# Mutating a nanobody against a RelE/ParE family toxin

A phenylalanine sits where a helix meets a strand on the target, a type II toxin-antitoxin system RelE/ParE family toxin from a Planctomycetaceae bacterium. The binder is a nanobody (VHH). Every structure here is predicted, and every binding outcome is computed from those structures rather than measured.

Target sequence: MPKPIRLRPEAVAEATEARKWYEERSEAAAIGFLESLKDAFSQIEQRSGSHPVYDDPLRVVVLKKYPYIVLYRELADETEIVAIAHGRRKPGYWSDRLNQ

Starting nanobody: QVQLVESGGGLVQAGGSLRLSCAASGYTSSLQSMGWFRQAPGKEREGVAAMLLFLGIPLYADSVKGRFTISRDKGKNTVYLQMDSLKPEDTATYYCAAYTHIFSLGTADHWGQGTQVTVSS

Computed backbone of the complex, before any changes:
Amino acid sequence: MPKPIRLRPEAVAEATEARKWYEERSEAAAIGFLESLKDAFSQIEQRSGSHPVYDDPLRVVVLKKYPYIVLYRELADETEIVAIAHGRRKPGYWSDRLNQ
Amino acid sequence: QVQLVESGGGLVQAGGSLRLSCAASGYTSSLQSMGWFRQAPGKEREGVAAMLLFLGIPLYADSVKGRFTISRDKGKNTVYLQMDSLKPEDTATYYCAAYTHIFSLGTADHWGQGTQVTVSS
């Protein structure tokens, strides 16, 4: 049975902020962003160990057509989405999230 | 502890529509998804639809795509399942489900008591 996938509160906020940004500019872009996220979560659920290591213990899925990455890690009983990061953000800004 | 209360089931002729609702109460702050499963007599319980609550992202089983729509009530922990173009094969007990993770059709953390949907030919 695949591990459940849970988003950290910070990742929820990041996804919500991104959705709002696209909604304010283009309804079609917002829909596409949400579909791209859905596809990324599905890929992680199906083959969580097959995606590239970004920075141990983090693995990455890059969104198609959107400048975001999904950073996640495997825990004992779940897969945790640590960040949904815009590619222009400072690498490593999520590091405190890994401590708990 | 989370309580799930379903309503809206009933008897309907094939081609008809029903709208199920499910209200969540209790410790709901940890919920990330809510959805619907169904179980017909002699069959395994199967996932029907689910929604990632904070983004409104839906997931549907192939058998119901285009006929069923999951939605949520903004500001409340209530989800709805609009069931259109109902078929006799949709006859089942429908269970509300809630998750502390994003949607999965195989596992939920909390279950409602179920509501019967019967579609006559």
């Amino acid at each position: 049975m695949p591990k459940p996938i849970r988003l950290r509160p910070e990742a929820v906020a990041e996804a919500t902020e991104a959705r709002k940004w696209y909604e304010e500019r283009s309804e079609a872009a917002a829909i596409g962003f949400l579909e791209s996220l859905k596809d990324a979560f599905s890929q992680i659920e199906q083959r969580s160990g097959s995606h590239p290591v970004y920075d141990d213990p983090l693995r990455v899925v890059v969104l198609k057509k959107y400048p975001y990455i999904v950073l996640y890690r495997e825990l004992a009983d779940e897969t945790e989405i640590v960040a949904i990061a815009h590619g222009r953000r400072k690498p490593g800004y999520w590091s405190d999230r890994l401590n708990q | 502890q989370v309580q799930l209360v379903e309503s809206g089931g009933g008897l309907v002729q094939a081609g008809g529509s029903l709208r199920l609702s499910c209200a969540a109460s209790g410790y709901t702050s940890s919920l990330q998804s809510m959805g619907w499963f169904r179980q017909a007599p002699g069959k395994e319980r199967e996932g029907v639809a689910a929604m990632l609550l904070f983004l409104g992202i839906p997931l549907y089983a192939d058998s119901v795509k285009g006929r069923f729509t999951i939605s949520r009530d903004k500001g409340k922990n209530t989800v709805y399942l609009q069931m259109d173009s109902l078929k006799p094969e949709d006859t089942a007990t429908y269970y509300c489900a809630a998750y502390t993770h994003i949607f999965s059709l195989g596992t939920a953390d909390h279950w409602g008591q179920g509501t019967q949907v019967t579609v006559s030919s």

Residues are numbered sequentially along each chain, not by an antibody scheme. The nanobody's CDR1 and CDR3 meet the target strand I5–L7, while CDR2 lies against helices carrying V12, A15, R19, L34, K38 and that phenylalanine, F41. Mutations are always in the nanobody, and each design is compared with the template, the best design so far.

## L55→Y and S104→Y

Do L55→Y and S104→Y render the nanobody less effective at binding? Yes, far less effective, by prediction, so the template stays.

L55 in CDR2 rests against target A15 and L34, while S104 in CDR3 grazes target E45. The mutant cannot be placed reliably. Tyrosine may be too bulky at 55, but neither mutation is tested alone.

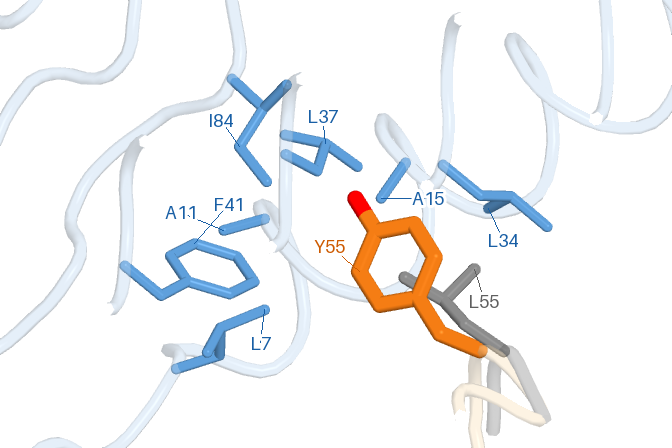
L55→Y laid onto the template's pose, with the old side chain gray, the new one orange, and target residues including A15, L34 and L37 blue. These views use one predicted model apiece and draw its polar contacts as dashes; some don't hold up in repeat predictions, and the text doesn't count them.

## T100→W and T107→L

Would T100→W and T107→L tighten or loosen the grip on the target? Likely neither, the prediction says, and the template is kept.

In CDR3, residue 100 only brushes target R6 as either threonine or tryptophan, and residue 107 loses a faint touch on target M1. Both seem peripheral.

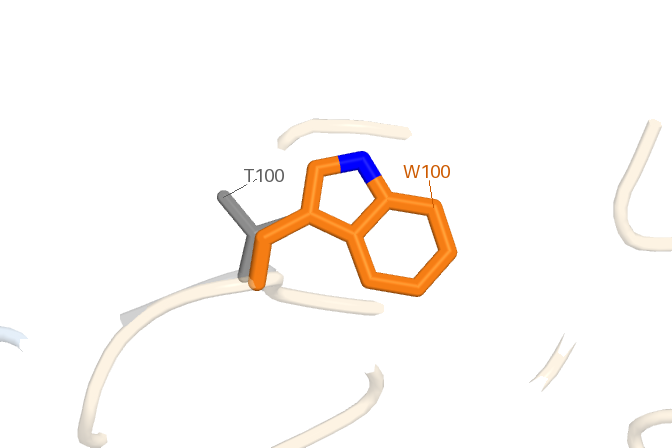
T100→W, with no target residue near enough to draw.

## Q32→L and T107→S

Is the Q32→L, T107→S design a weaker or stronger partner? Weaker, it appears from the model, so it is dropped.

Q32 in CDR1 lies against target R6 and hydrogen-bonds to the L7 backbone. Leucine's side chain cannot make that bond and only skims R6, L7 and V12, a plausible cause of the decline. Residue 107 still grazes target M1. Elsewhere, binder T100 gains hydrogen bonds to R6, and H101 loses its packing against target I5.

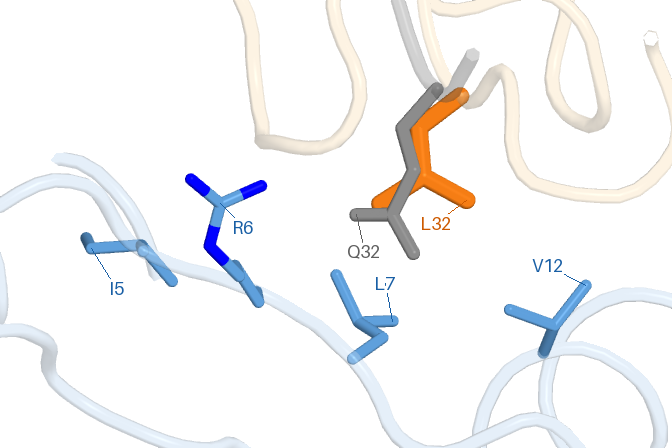
Q32→L beside target I5, R6, L7 and V12.

## H101→V and I102→L

If H101→V and I102→L were made, would the nanobody lose grip? Yes, its predicted grip would loosen, and the template stands.

H101 nestles against target P4, I5 and R6. I102 pairs its backbone with that of target I5 and presses on I5, L7 and F41. With no dependable pose for the mutant, the loss cannot be assigned to either change.

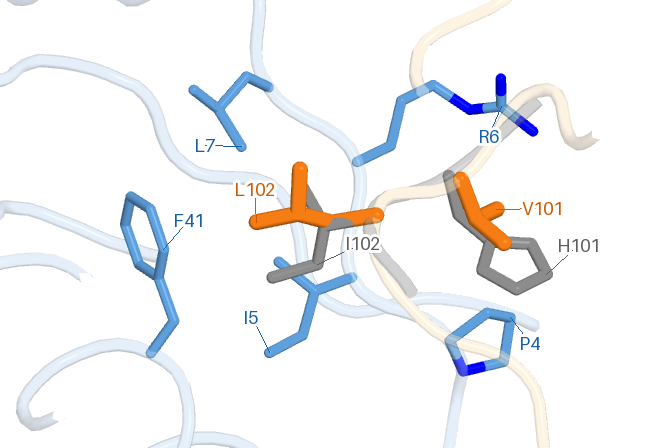
H101→V and I102→L near target P4, I5, R6, L7 and F41.

## P58→Q and G106→L

Hypothetically, would P58→Q and G106→L make binding worse or better? Better, as computed, and this design becomes the template.

Residue 58 hydrogen-bonds through its backbone to target K38 both before and after, and residue 106 has no lasting target contact in either form. The contacts do not explain the gain.

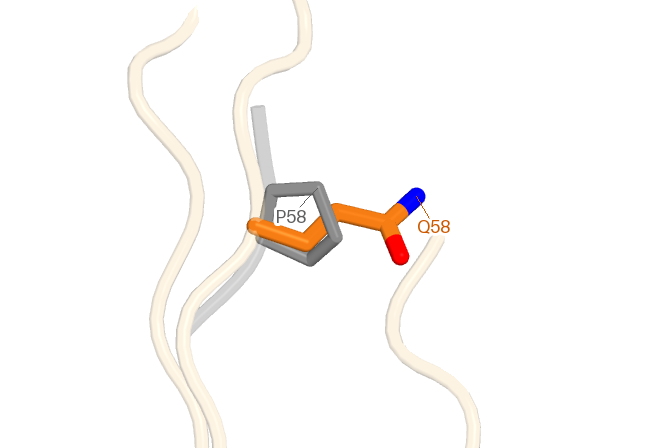
P58→Q, with no target residue close enough to show.

## L52→M and L55→I

Do L52→M and L55→I leave the nanobody less effective at binding? No, it is predicted to be more effective, and both are carried forward.

L52 hardly reaches target F41, whereas the longer, flexible methionine settles against L7 and F41. L55 packs against target A15 in the template; isoleucine covers V12 as well and adds a backbone hydrogen bond to R19. Binder I57 also gains contact with F41. Together, the mutations seem to fit CDR2 more closely to this hydrophobic surface.

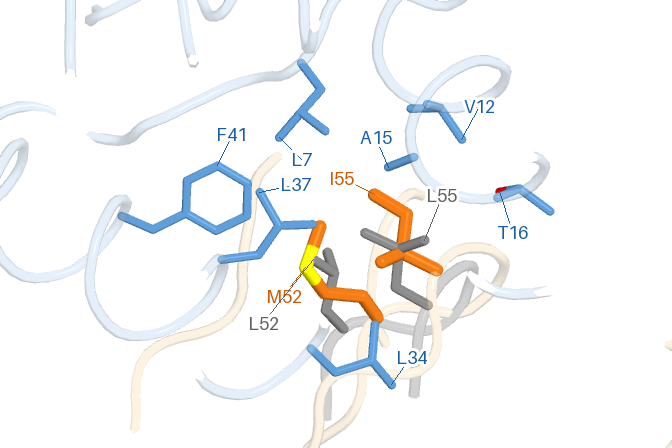
L52→M and L55→I among target residues including L7, V12, A15 and F41.

## I55→G and H101→E

Would I55→G and H101→E tighten or loosen the grip? Loosen it greatly, in the prediction, so neither is kept.

No trustworthy pose emerges. Glycine removes the side chain that covers target V12 and A15, while glutamate replaces the ring lying against target P4 and R6. Either loss could matter.

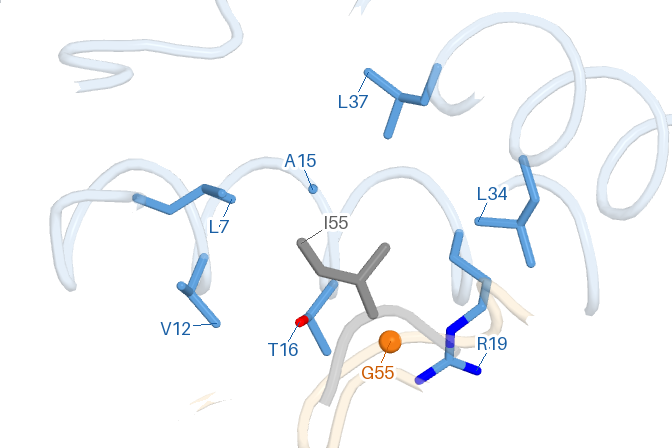
I55→G laid onto the template's pose, near target V12, A15, R19 and L34.

## F54→Q and H101→D

Is the F54→Q, H101→D design a weaker or stronger partner? Much weaker, the model suggests, and the template is unchanged.

F54 leans on target V12, with its backbone bonded to R19. The mutant's placement is uncertain. Aspartate might seem a match for the positive target R6, but it is probably a poor substitute for histidine's packing against P4 and R6.

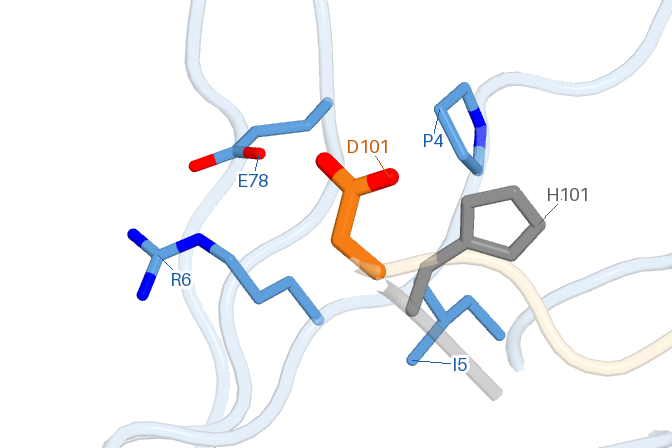
H101→D laid onto the template's pose, near target P4, I5, R6 and E78.

## Q32→L and I102→L

If Q32→L and I102→L were made, would the nanobody lose grip? Yes, its modelled grip would loosen sharply, so the design is set aside.

In the template, Q32 bonds to the target's L7 backbone, and I102 holds target I5 and F41. The mutant finds no convincing pose. This second setback with Q32→L fits a need for glutamine's hydrogen bond, without isolating it.

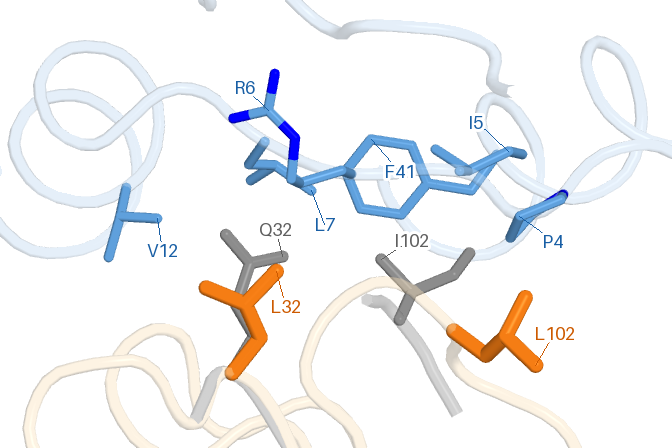
Q32→L and I102→L laid onto the template's pose, near target I5, R6, L7 and F41.

## F54→G and T100→E

Hypothetically, would F54→G and T100→E make binding worse or better? Neither, by prediction, and the template remains.

Residue 54 gives up target V12 and R19, and its backbone bonds to T16 instead. E100 only brushes target R6, as threonine does. The aromatic ring at 54 thus appears dispensable.

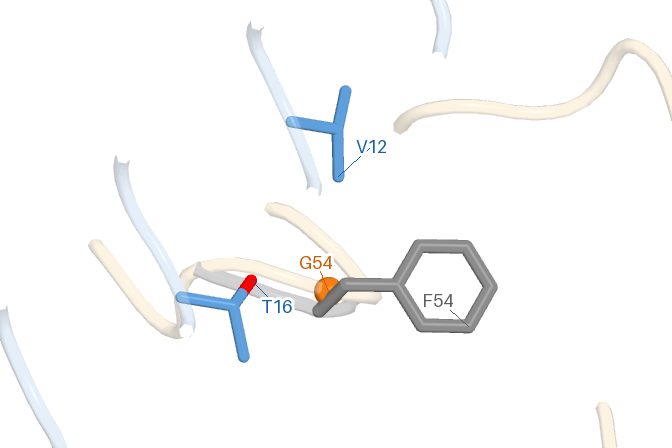
F54→G beside target V12 and T16.

## I55→L and I57→V

Do I55→L and I57→V render the nanobody less effective at binding? Yes, far less, as computed, and both are discarded.

Leucine at 55 keeps target A15 but loses V12 and the bond to R19. Valine at 57, one carbon smaller than isoleucine, keeps target L34 and K38 but loses L37 and F41. Binder M52 also slips off target L7. Hydrophobicity alone seems insufficient here: branching and reach probably matter too.

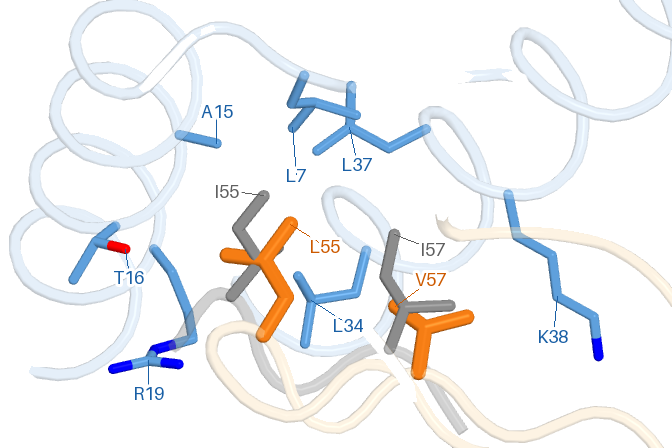
I55→L and I57→V near target A15, R19, L34, L37 and K38.

## I55→Y and I57→D

Would I55→Y and I57→D tighten or loosen the grip? The prediction is that they loosen it greatly, so the template holds.

The mutant has no reliable placement. Tyrosine may crowd the space beside target V12 and A15. Aspartate would bring a charge against the nonpolar L34, L37 and F41, a cost that nearby K38 may not offset.

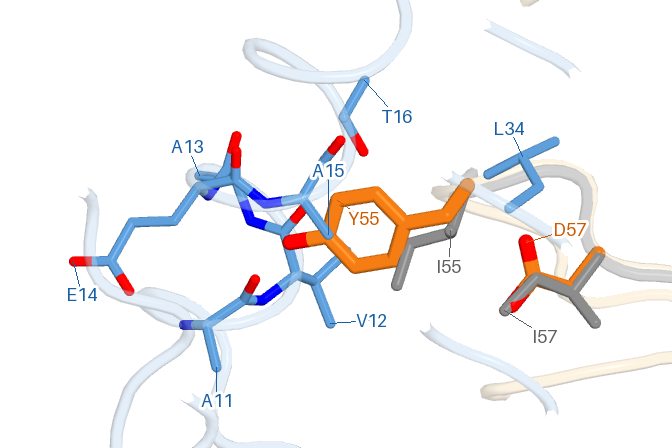
I55→Y and I57→D laid onto the template's pose, near target V12, A15, T16 and L34.

## L59→G and I102→L

Is the L59→G, I102→L design a weaker or stronger partner? Much stronger, it appears from the prediction, and it becomes the template.

L102 keeps isoleucine's backbone bond to target I5 and its packing against I5 and F41. Residue 59 still only grazes target K38, and binder M52 loses contact with F41. These contacts leave the gain unexplained. Since leucine is acceptable at 102 here, its earlier companions, H101→V and Q32→L, are the likelier causes of those setbacks.

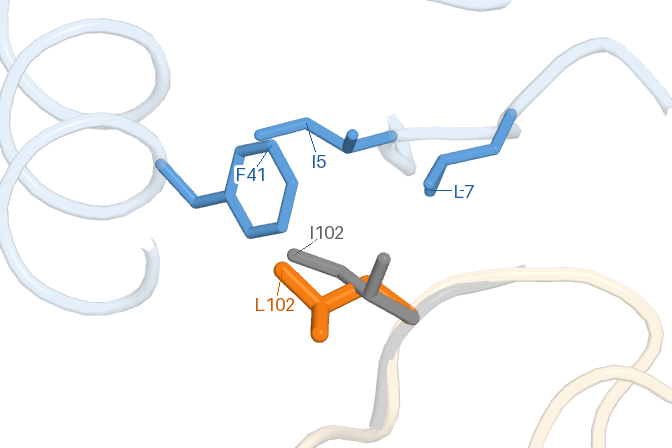
I102→L beside target I5, L7 and F41.

## G56→P and G59→S

If G56→P and G59→S were made, would the nanobody lose grip? Yes, its grip is expected to loosen, and neither is adopted.

G56 hardly meets target L34, whereas proline presses on both R19 and L34. However, binder F54 and I55 lose their backbone bonds to R19, perhaps because the rigid ring reshapes the loop or displaces the arginine. Residue 59 stays at the fringe of target K38.

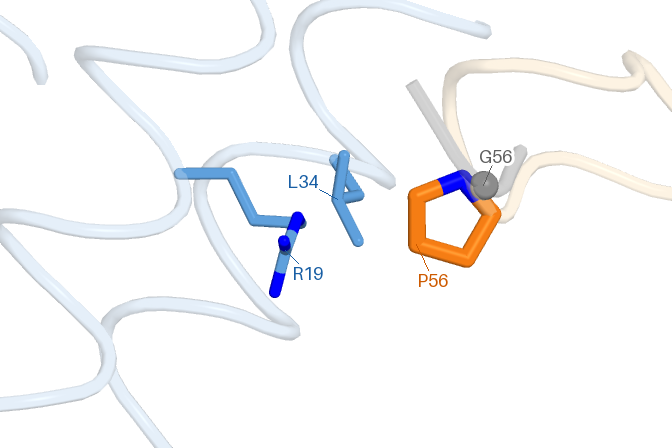
G56→P beside target R19 and L34.

## I55→G and G59→L

Hypothetically, would I55→G and G59→L make binding worse or better? Far worse, in the model, so the template stays.

No credible pose is found. Glycine again strips away the side chain that meets target V12 and A15, a likely cost. Restoring L59, near target K38, also undoes half of a favorable pair and may contribute.

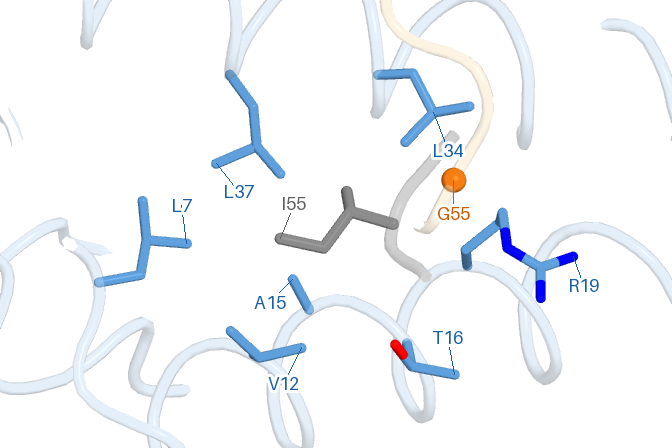
I55→G near target V12, A15, R19 and L34.

## F54→H and H101→D

Do F54→H and H101→D render the nanobody less effective at binding? Yes, much less, by prediction, and the design is dropped.

The nanobody adopts a different pose. Residue 54 leaves target V12 and R19 with no stable replacement, and residue 101 leaves P4 and R6 to pack and form a salt bridge with target K20. Because losing the F54 ring is tolerated in another design, H101→D is the likelier cause.

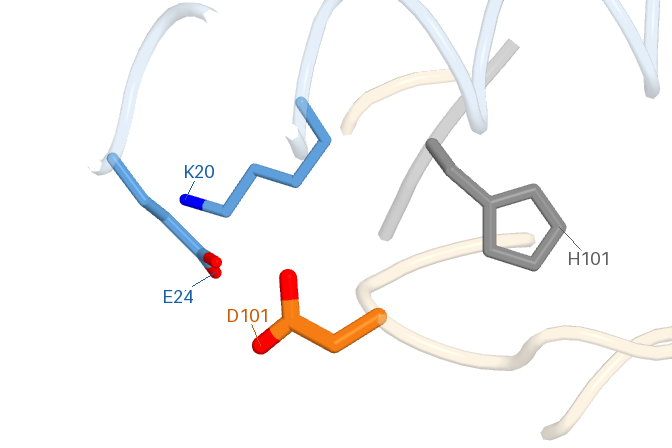
H101→D with the template laid onto the new pose, near target K20 and E24.

## The best design

The best design comes from the L59→G, I102→L step and also carries L52→M, L55→I, P58→Q and G106→L. It is predicted to bind far better than the starting nanobody, with a confidently modelled interface.

Final sequence: QVQLVESGGGLVQAGGSLRLSCAASGYTSSLQSMGWFRQAPGKEREGVAAMMLFIGIQGYADSVKGRFTISRDKGKNTVYLQMDSLKPEDTATYYCAAYTHLFSLLTADHWGQGTQVTVSS

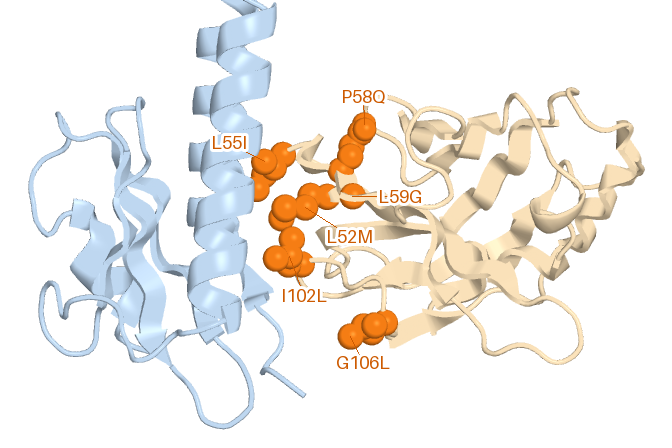
The whole final complex, with the target pale blue, the nanobody pale orange and side chains that differ from the start as orange spheres.

## What this target wants

Along the target's strand, the predictions favor glutamine at binder position 32 to bond with the L7 backbone, histidine at 101 against P4 and R6, and leucine or isoleucine at 102, pairing with I5 and touching F41.

In CDR2, they favor closely fitted hydrophobic side chains: methionine at 52 against target L7, isoleucine at 55 against V12 and A15, and isoleucine at 57 across L34, L37, K38 and F41. Backbone bonds to target R19 and K38 support this loop. Binder Q58, G59 and L106 arrive in favorable pairs, with their individual roles unresolved, while positions 54, 100 and 107 appear more tolerant.

The predictions disfavor designs with leucine at 32, an acid or valine at 101, glycine or tyrosine at 55, proline at 56, or valine or aspartate at 57. Each warning is an inference from paired mutations.